Target, a heavy metal-associated protein from Bacteroidota: MEKKFRFKTTLKCSGCVSKVTPFLNSLRDVTEWSVDLQHPDKVLTVMLKTGDTHSVKKAFENAGYKVEEFR

Starting binder, an antibody Fv: VH: QVQLVQSGAEVKKPGASVKVSCKGSGYSIYYLFIHWVRQAPGQRLEWIGEILPQDGTTKYNQKFKGRVTLTVDISASTAYMELSSLRSEDTAVYYCARLGKQGGGRYFDIWGQGTLVTVSS VL: DVVMTQSPLSLPVTPGEPASISCRSSQSVENDYGRTRLNWYLQKPGQSPQLLIYGASNRASGVPDRFSGSGSGTDFTLKISRVEAEDVGVYYCMQAFQEPWTFGQGTKVEIK

Folding the sequences together gives this model.
Amino acid sequence: MEKKFRFKTTLKCSGCVSKVTPFLNSLRDVTEWSVDLQHPDKVLTVMLKTGDTHSVKKAFENAGYKVEEFR
Amino acid sequence: QVQLVQSGAEVKKPGASVKVSCKGSGYSIYYLFIHWVRQAPGQRLEWIGEILPQDGTTKYNQKFKGRVTLTVDISASTAYMELSSLRSEDTAVYYCARLGKQGGGRYFDIWGQGTLVTVSS
Amino acid sequence: DVVMTQSPLSLPVTPGEPASISCRSSQSVENDYGRTRLNWYLQKPGQSPQLLIYGASNRASGVPDRFSGSGSGTDFTLKISRVEAEDVGVYYCMQAFQEPWTFGQGTKVEIK
């Protein structure tokens, strides 16, 4: 059963979103994702098949950004 | 810009195999989740399978299992689809496509130009 | 397999008039959180398919606002508010909910 997870991110703009996009799109556990750049914390919302939040964090780190999960 | 460029048209006899290439440009294929789709003349599009280049894992439409093999060559930034034991009904245009997931969707947002494979005796 | 059924299969139109294409799935293509895995593609003559609509109602980047999608559950509609000559081609719906992912038969839109 898929679960929704939300992360605070260090993204700043649409260009930053473009940098993380290939890393997120290549994760099998990620079925969909979106970023709310209007939110002060630049919130990432991700649907995960098995809840593999570690892969999401690693994907952001590989792109040069950080995430912190909040419920 | 990411583009997917496919190999040229092929003519094959029944029983042979064909290997279609799909080269990514603009980005490394390593970061592209690649799907394959075909379209026989006058027919609907038909999903063949997917490959994740990062780990080489695949999923296949059961219709093609045992005859199709998806592979990648990361250093060449190229994905391959090989279809064996060809039949006349395998005559089709074969497409590779990138999977997009942004915005709450699952869709093919970039397509290769297509490769016509003709199977005739 | 989820069967996707489009109607009409052929749709001759006059430029400037609206067009409507129906797509029906043999089962719901909506996930547990209400996300609909229904896409629309246009294949112009001699071209690869191009994404028009994803998630039943979201226009892809660069798609003109004369294209809109709607529907839920098993019944979906693509509308073109004013058909232009460049809109000719075959329109396909596709479900990405259950493997194998499947397409409709296509609806050929042409100028009469």

The site runs from a helix bearing Asn25 and Ser26, through a loop containing Arg28, into a strand carrying Glu32 and Trp33. It also takes in the target's N-terminus and Met47. Binder residues are always marked heavy or light, unmarked residues are the target's, and numbering is sequential along each chain. No experiment stands behind these structures or outcomes; all are computed. Each step starts from the baseline, the best design so far.

Heavy F33S and heavy T57N replace a ring that rests on Arg28 and a threonine that hydrogen-bonds to it. What happens to binding?

Prediction: Binding decreases, and the baseline stays. The complex cannot be modelled reliably, so the new contacts are unknown. Weaker support for Arg28 is plausible, but neither substitution can be blamed alone.

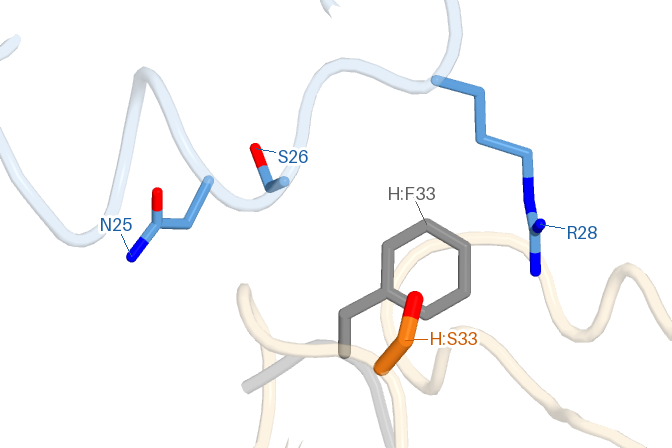
Heavy F33S beside Asn25, Ser26 and Arg28, with the old side chain gray, the new one orange and target residues blue. The close-ups each come from a single predicted structure, whose polar contacts are dashed; a bond that most other predictions lack is treated as absent in the text.

Heavy F33L removes the same ring from Arg28, while light Y33D replaces a tyrosine that touches Glu2 and Met47 and hydrogen-bonds to the Glu2 backbone. Is this a better binder than the baseline?

Prediction: No, it is poorer and is dropped. Again no dependable structure emerges. Losing either aromatic surface could account for the decline.

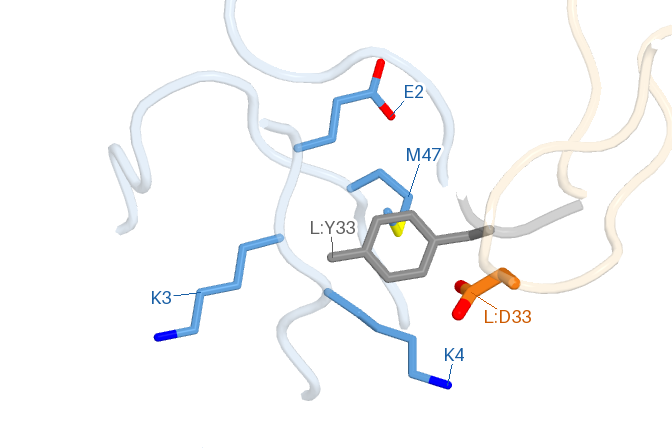
Light Y33D near Glu2, Lys3, Lys4 and Met47.

Heavy G100N and light D32R change residues that only graze Asn25 and Met1, respectively. Tighter or looser binding?

Prediction: Much tighter, and both substitutions enter the baseline. Heavy Asn100 hydrogen-bonds to Asn25. Light Arg32 lies against Met1 and bonds to the Glu2 backbone, while light Tyr33 gives up that bond and gains contact with Lys4. Turning two marginal contacts into definite ones probably helps, though their shares cannot be separated.

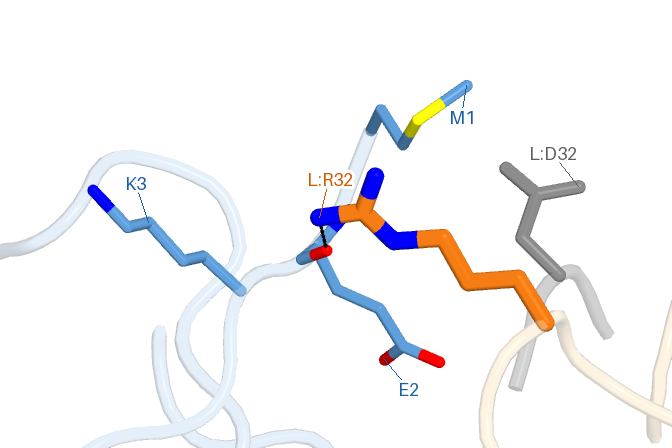
Light D32R near Met1, Glu2 and Lys3.

Heavy G105F puts a ring on a CDR-H3 glycine that just brushes Thr31 and Glu32. Would the binder bind better or worse?

Prediction: Far worse, so glycine stays. The phenylalanine finds no lasting contact, and heavy Lys101 loses its bond to the Asn25 backbone and its packing against Val30. The hydrophobic ring seems to disturb the loop while offering the target little.

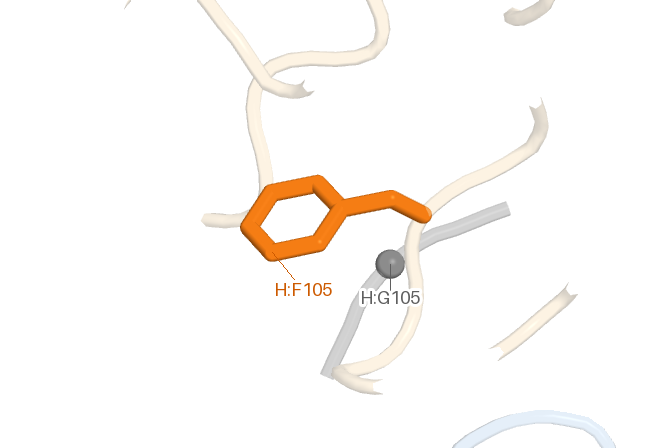
Heavy G105F, with no target residue near enough to draw.

Heavy K101W and heavy G103K alter two residues whose backbones pair with that of Trp33. Heavy Lys101 also hydrogen-bonds to the backbones of Asn25, Leu27 and Val30. What is the expected affinity change?

Prediction: A large decrease, and the pair is dropped. No reliable structure is available to explain it. Tryptophan may fit poorly in the lysine's niche, or the loop may need glycine's flexibility.

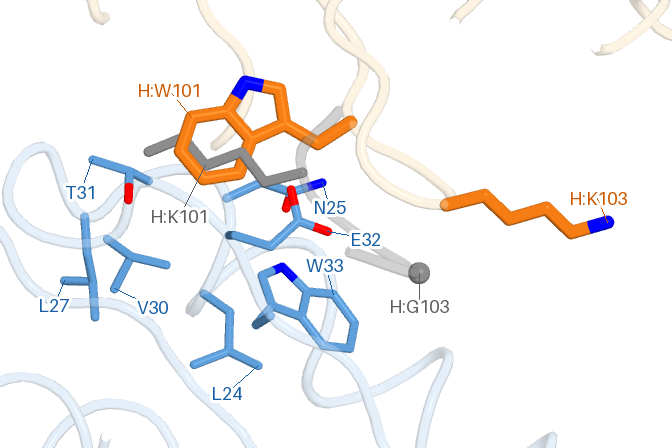
Heavy K101W and G103K with Asn25, Leu27, Val30 and Trp33.

Heavy L52I swaps a CDR-H2 leucine lying against Ser26 and Arg28 for its isomer. What happens to binding?

Prediction: Binding decreases sharply, so leucine remains. Isoleucine hardly reaches Arg28, which also loses its salt bridge with heavy Glu50, its packing with heavy Phe33 and its bond to the heavy Thr57 backbone. Branching closer to the backbone apparently unsettles the whole cluster around this arginine.

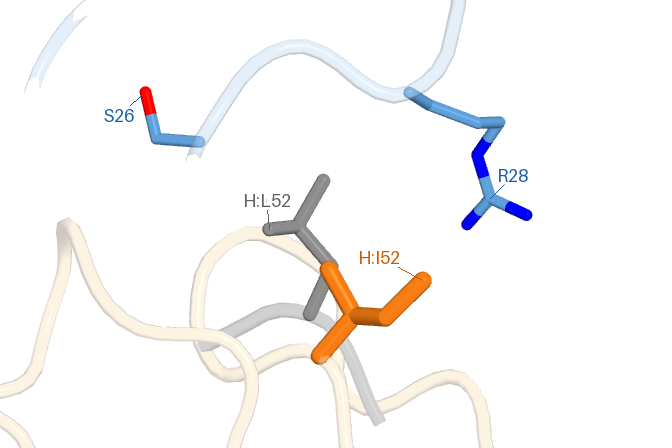
Heavy L52I beside Ser26 and Arg28.

Heavy L99S changes a leucine that grazes Asn25, and heavy G103Q a glycine paired with the Trp33 backbone. Does this version bind better than the baseline?

Prediction: No, it is poorer and is set aside. Heavy Gln103 keeps the backbone bond, while heavy Ser99 makes no stable contact. The binder shifts, gaining a salt bridge from heavy Arg106 to Glu32 but losing aromatic contacts with Pro22, Phe23 and Arg28. Either substitution might reshape CDR-H3 enough to cause this.

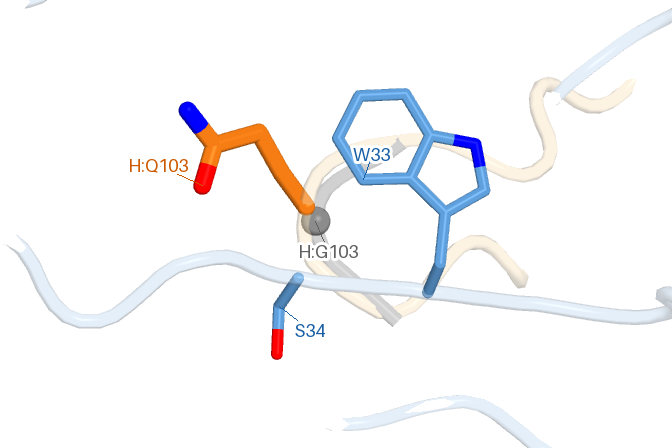
Heavy G103Q beside Trp33 and Ser34.

Heavy K101M replaces the lysine that bonds to the Asn25, Leu27 and Val30 backbones with an uncharged chain of similar length. Tighter or looser?

Prediction: Much looser, so lysine stays. Methionine preserves the packing against Asn25, Val30 and Thr31 and the bonds made by its own backbone, but the side-chain hydrogen bonds vanish. This suggests that lysine's value lies in its ammonium group, a good partner for backbone carbonyls.

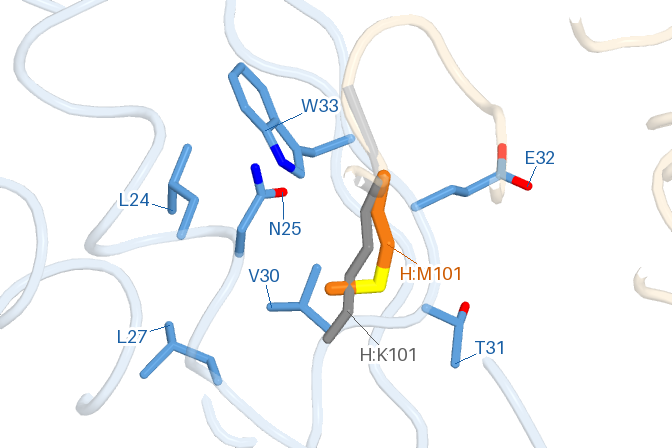
Heavy K101M among Asn25, Leu27, Val30, Thr31 and Trp33.

Heavy K101L puts a branched hydrocarbon in place of that lysine, with its three bonds to the target backbone. Would binding be better or worse?

Prediction: Worse, and the baseline holds. Leucine touches Val30 and Thr31 but loses the backbone pairing with Trp33 and cannot make the side-chain bonds, again the likely cost. The contacts do not explain why it suffers less than methionine.

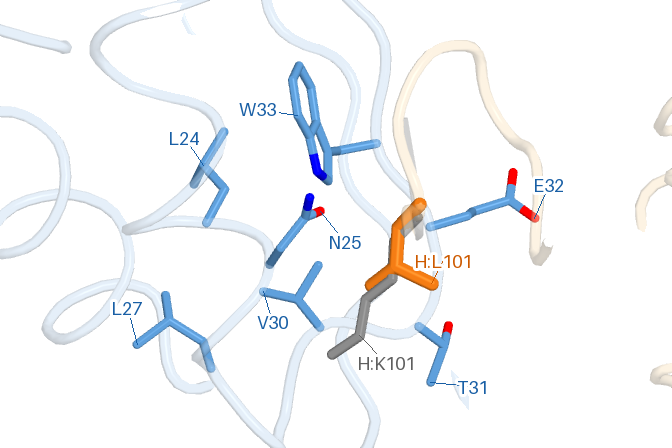
Heavy K101L among Asn25, Leu27, Val30, Thr31 and Trp33.

Heavy Q102R replaces a glutamine resting on Trp33, and light R37H an arginine salt-bridged to Glu2 and Glu32. What affinity change is expected?

Prediction: An increase, and both join the baseline. Heavy Arg102 keeps the Trp33 contact and reaches the helix, touching Val17 and hydrogen-bonding to Ser18. Light His37 trades the salt bridges for packing and a hydrogen bond with Glu32. The new arginine's reach may drive the gain, but neither substitution is tested alone.

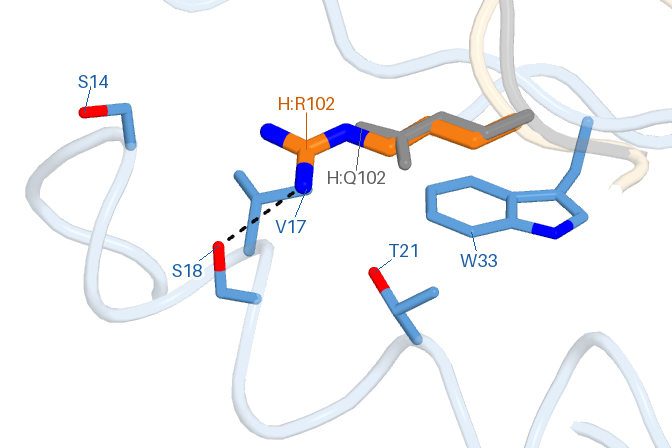
Heavy Q102R with Val17, Ser18 and Trp33.

Heavy K59N removes a positive charge sitting close to two others, Arg28 and Lys49. What happens to binding?

Prediction: Binding stays put, and so does the baseline. Asparagine only skims Arg28. The repulsion it relieves may be weak, perhaps because water screens it.

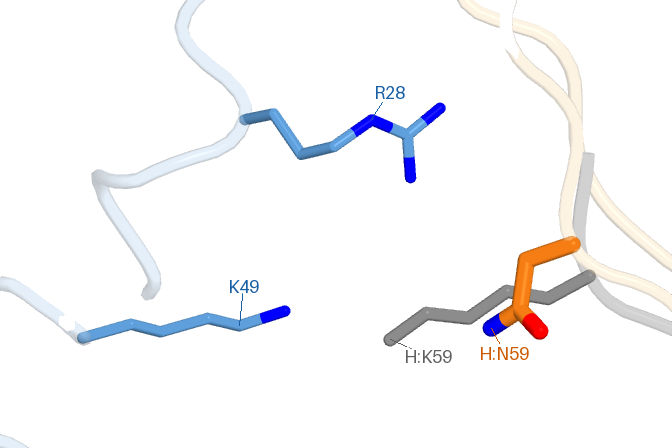
Heavy K59N near Arg28 and Lys49.

Heavy G105H puts a polar ring on the glycine that brushes Thr31 and Glu32. Is this the better binder?

Prediction: No, the two are on par, and glycine is retained. Histidine makes the same faint contacts, while Glu32 switches its salt bridge from light Arg35 to heavy Arg106, possibly an even trade. Bulk alone therefore seems not to explain the phenylalanine result, although the baseline has since changed.

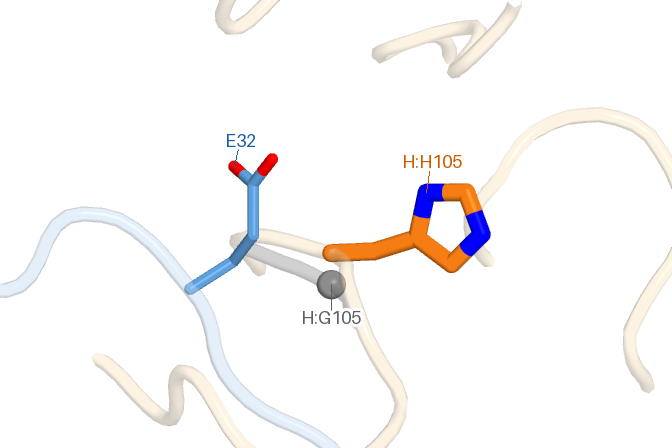
Heavy G105H near Glu32.

Heavy L52E and heavy T57E put acids in place of the leucine against Ser26 and Arg28 and the threonine hydrogen-bonded to Arg28. Tighter or looser?

Prediction: Much looser, and neither is kept. Heavy Glu52 does form a salt bridge with Arg28, but heavy Glu57 lacks threonine's side-chain bond, and heavy Lys101 loses its pairing with Trp33. Crowding two more carboxylates near heavy Glu50 may cost more in repulsion and lost hydration than the bridge repays.

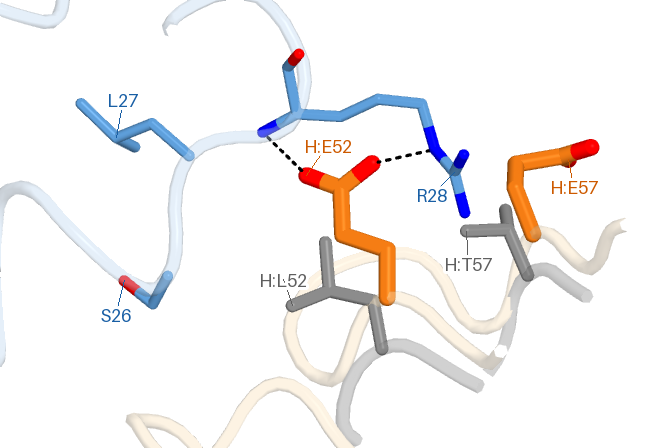
Heavy L52E and T57E beside Ser26, Leu27 and Arg28.

Heavy Q54K replaces a glutamine that hydrogen-bonds to Ser26. Would the binder bind better or worse?

Prediction: Better, and this becomes the baseline. Lysine lies along Ser26 and bonds to both its side chain and its backbone. Heavy Tyr31 and heavy Phe33 gain contact with the helix, although heavy Leu52 leaves Arg28. A positive charge probably suits the exposed carbonyls at this end of the helix.

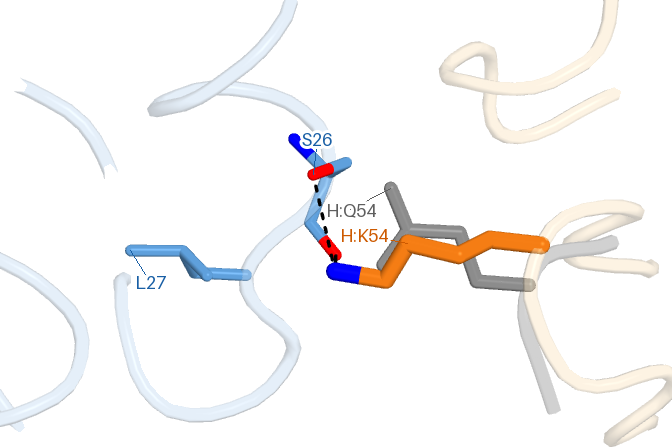
Heavy Q54K beside Ser26 and Leu27.

Heavy G104H changes another glycine whose backbone bonds to that of Trp33. What is the expected affinity change?

Prediction: None to speak of, so the baseline stands. Histidine loses that bond and merely grazes Glu32. Elsewhere, hydrogen bonds to Ser18, Asn25 and Glu32 disappear, while heavy Gly105 bonds to Glu32 and heavy Lys101 touches Thr31. The contacts leave it unclear why the losses cost so little.

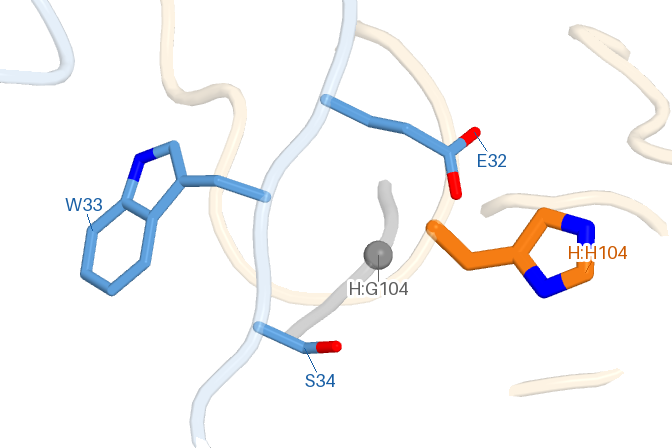
Heavy G104H near Glu32, Trp33 and Ser34.

Light Y33W replaces a tyrosine that touches Lys3, Lys4 and Met47 and bonds to the Lys4 backbone, while light R35Y replaces an arginine salt-bridged to Glu32. What happens to binding?

Prediction: It stays about the same, and the pair is not adopted. Both new rings rest on Met47, the tryptophan also touches Lys4, and light Asn31 gains a hydrogen bond to Glu32. These contacts may offset the lost polar ones.

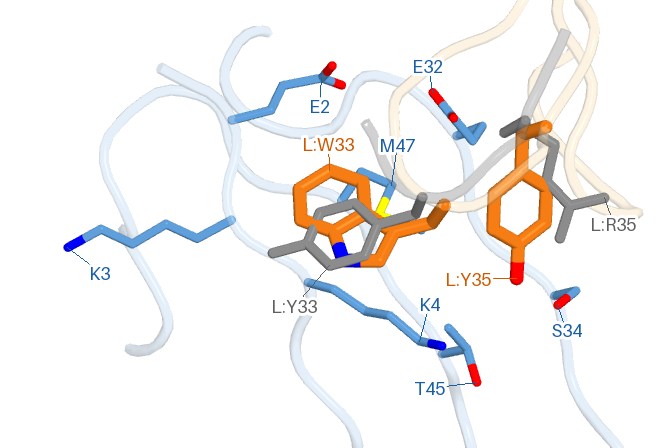
Light Y33W and R35Y with Lys3, Lys4, Glu32 and Met47.

The best design carries heavy Q54K, G100N and Q102R with light D32R and R37H, and is predicted to bind far better than the start: VH: QVQLVQSGAEVKKPGASVKVSCKGSGYSIYYLFIHWVRQAPGQRLEWIGEILPKDGTTKYNQKFKGRVTLTVDISASTAYMELSSLRSEDTAVYYCARLNKRGGGRYFDIWGQGTLVTVSS VL: DVVMTQSPLSLPVTPGEPASISCRSSQSVENRYGRTHLNWYLQKPGQSPQLLIYGASNRASGVPDRFSGSGSGTDFTLKISRVEAEDVGVYYCMQAFQEPWTFGQGTKVEIK

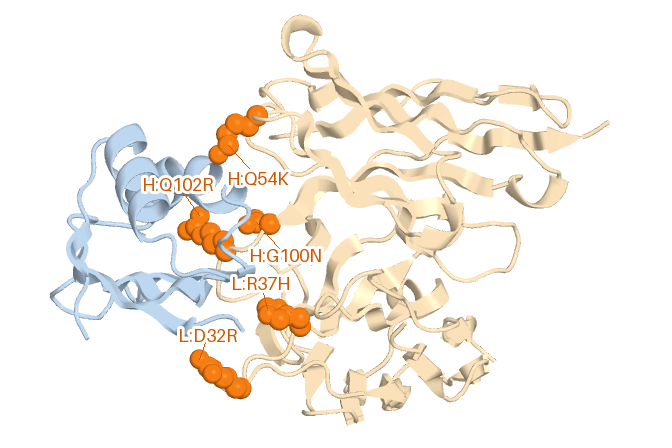
The final complex, with the target pale blue, the binder pale orange and side chains that differ from the start as orange spheres.

Against this target, the predictions favor a CDR-H3 that pairs its backbone with Trp33 and offers lysine at heavy 101 to the backbones of Asn25, Leu27 and Val30. Around Ser26 and Arg28 they favor lysine at heavy 54 and leucine at heavy 52, in a cluster with heavy Phe33, heavy Glu50 and heavy Thr57. Polar side chains that reach further also appear useful, though each is supported only as half of a pair: heavy Asn100 toward Asn25, heavy Arg102 toward Ser18 and light Arg32 toward the N-terminus. The light chain seems more accommodating, provided an aromatic ring at light 33 covers Met47 and Glu32 keeps polar partners.

The predictions argue against hydrophobic replacements at heavy 101, isoleucine at heavy 52, phenylalanine at heavy 105 and a pair of added acids around Arg28. Stripping the ring from heavy 33 or enlarging heavy Gly103 also looks unfavorable, though both are seen only alongside other substitutions.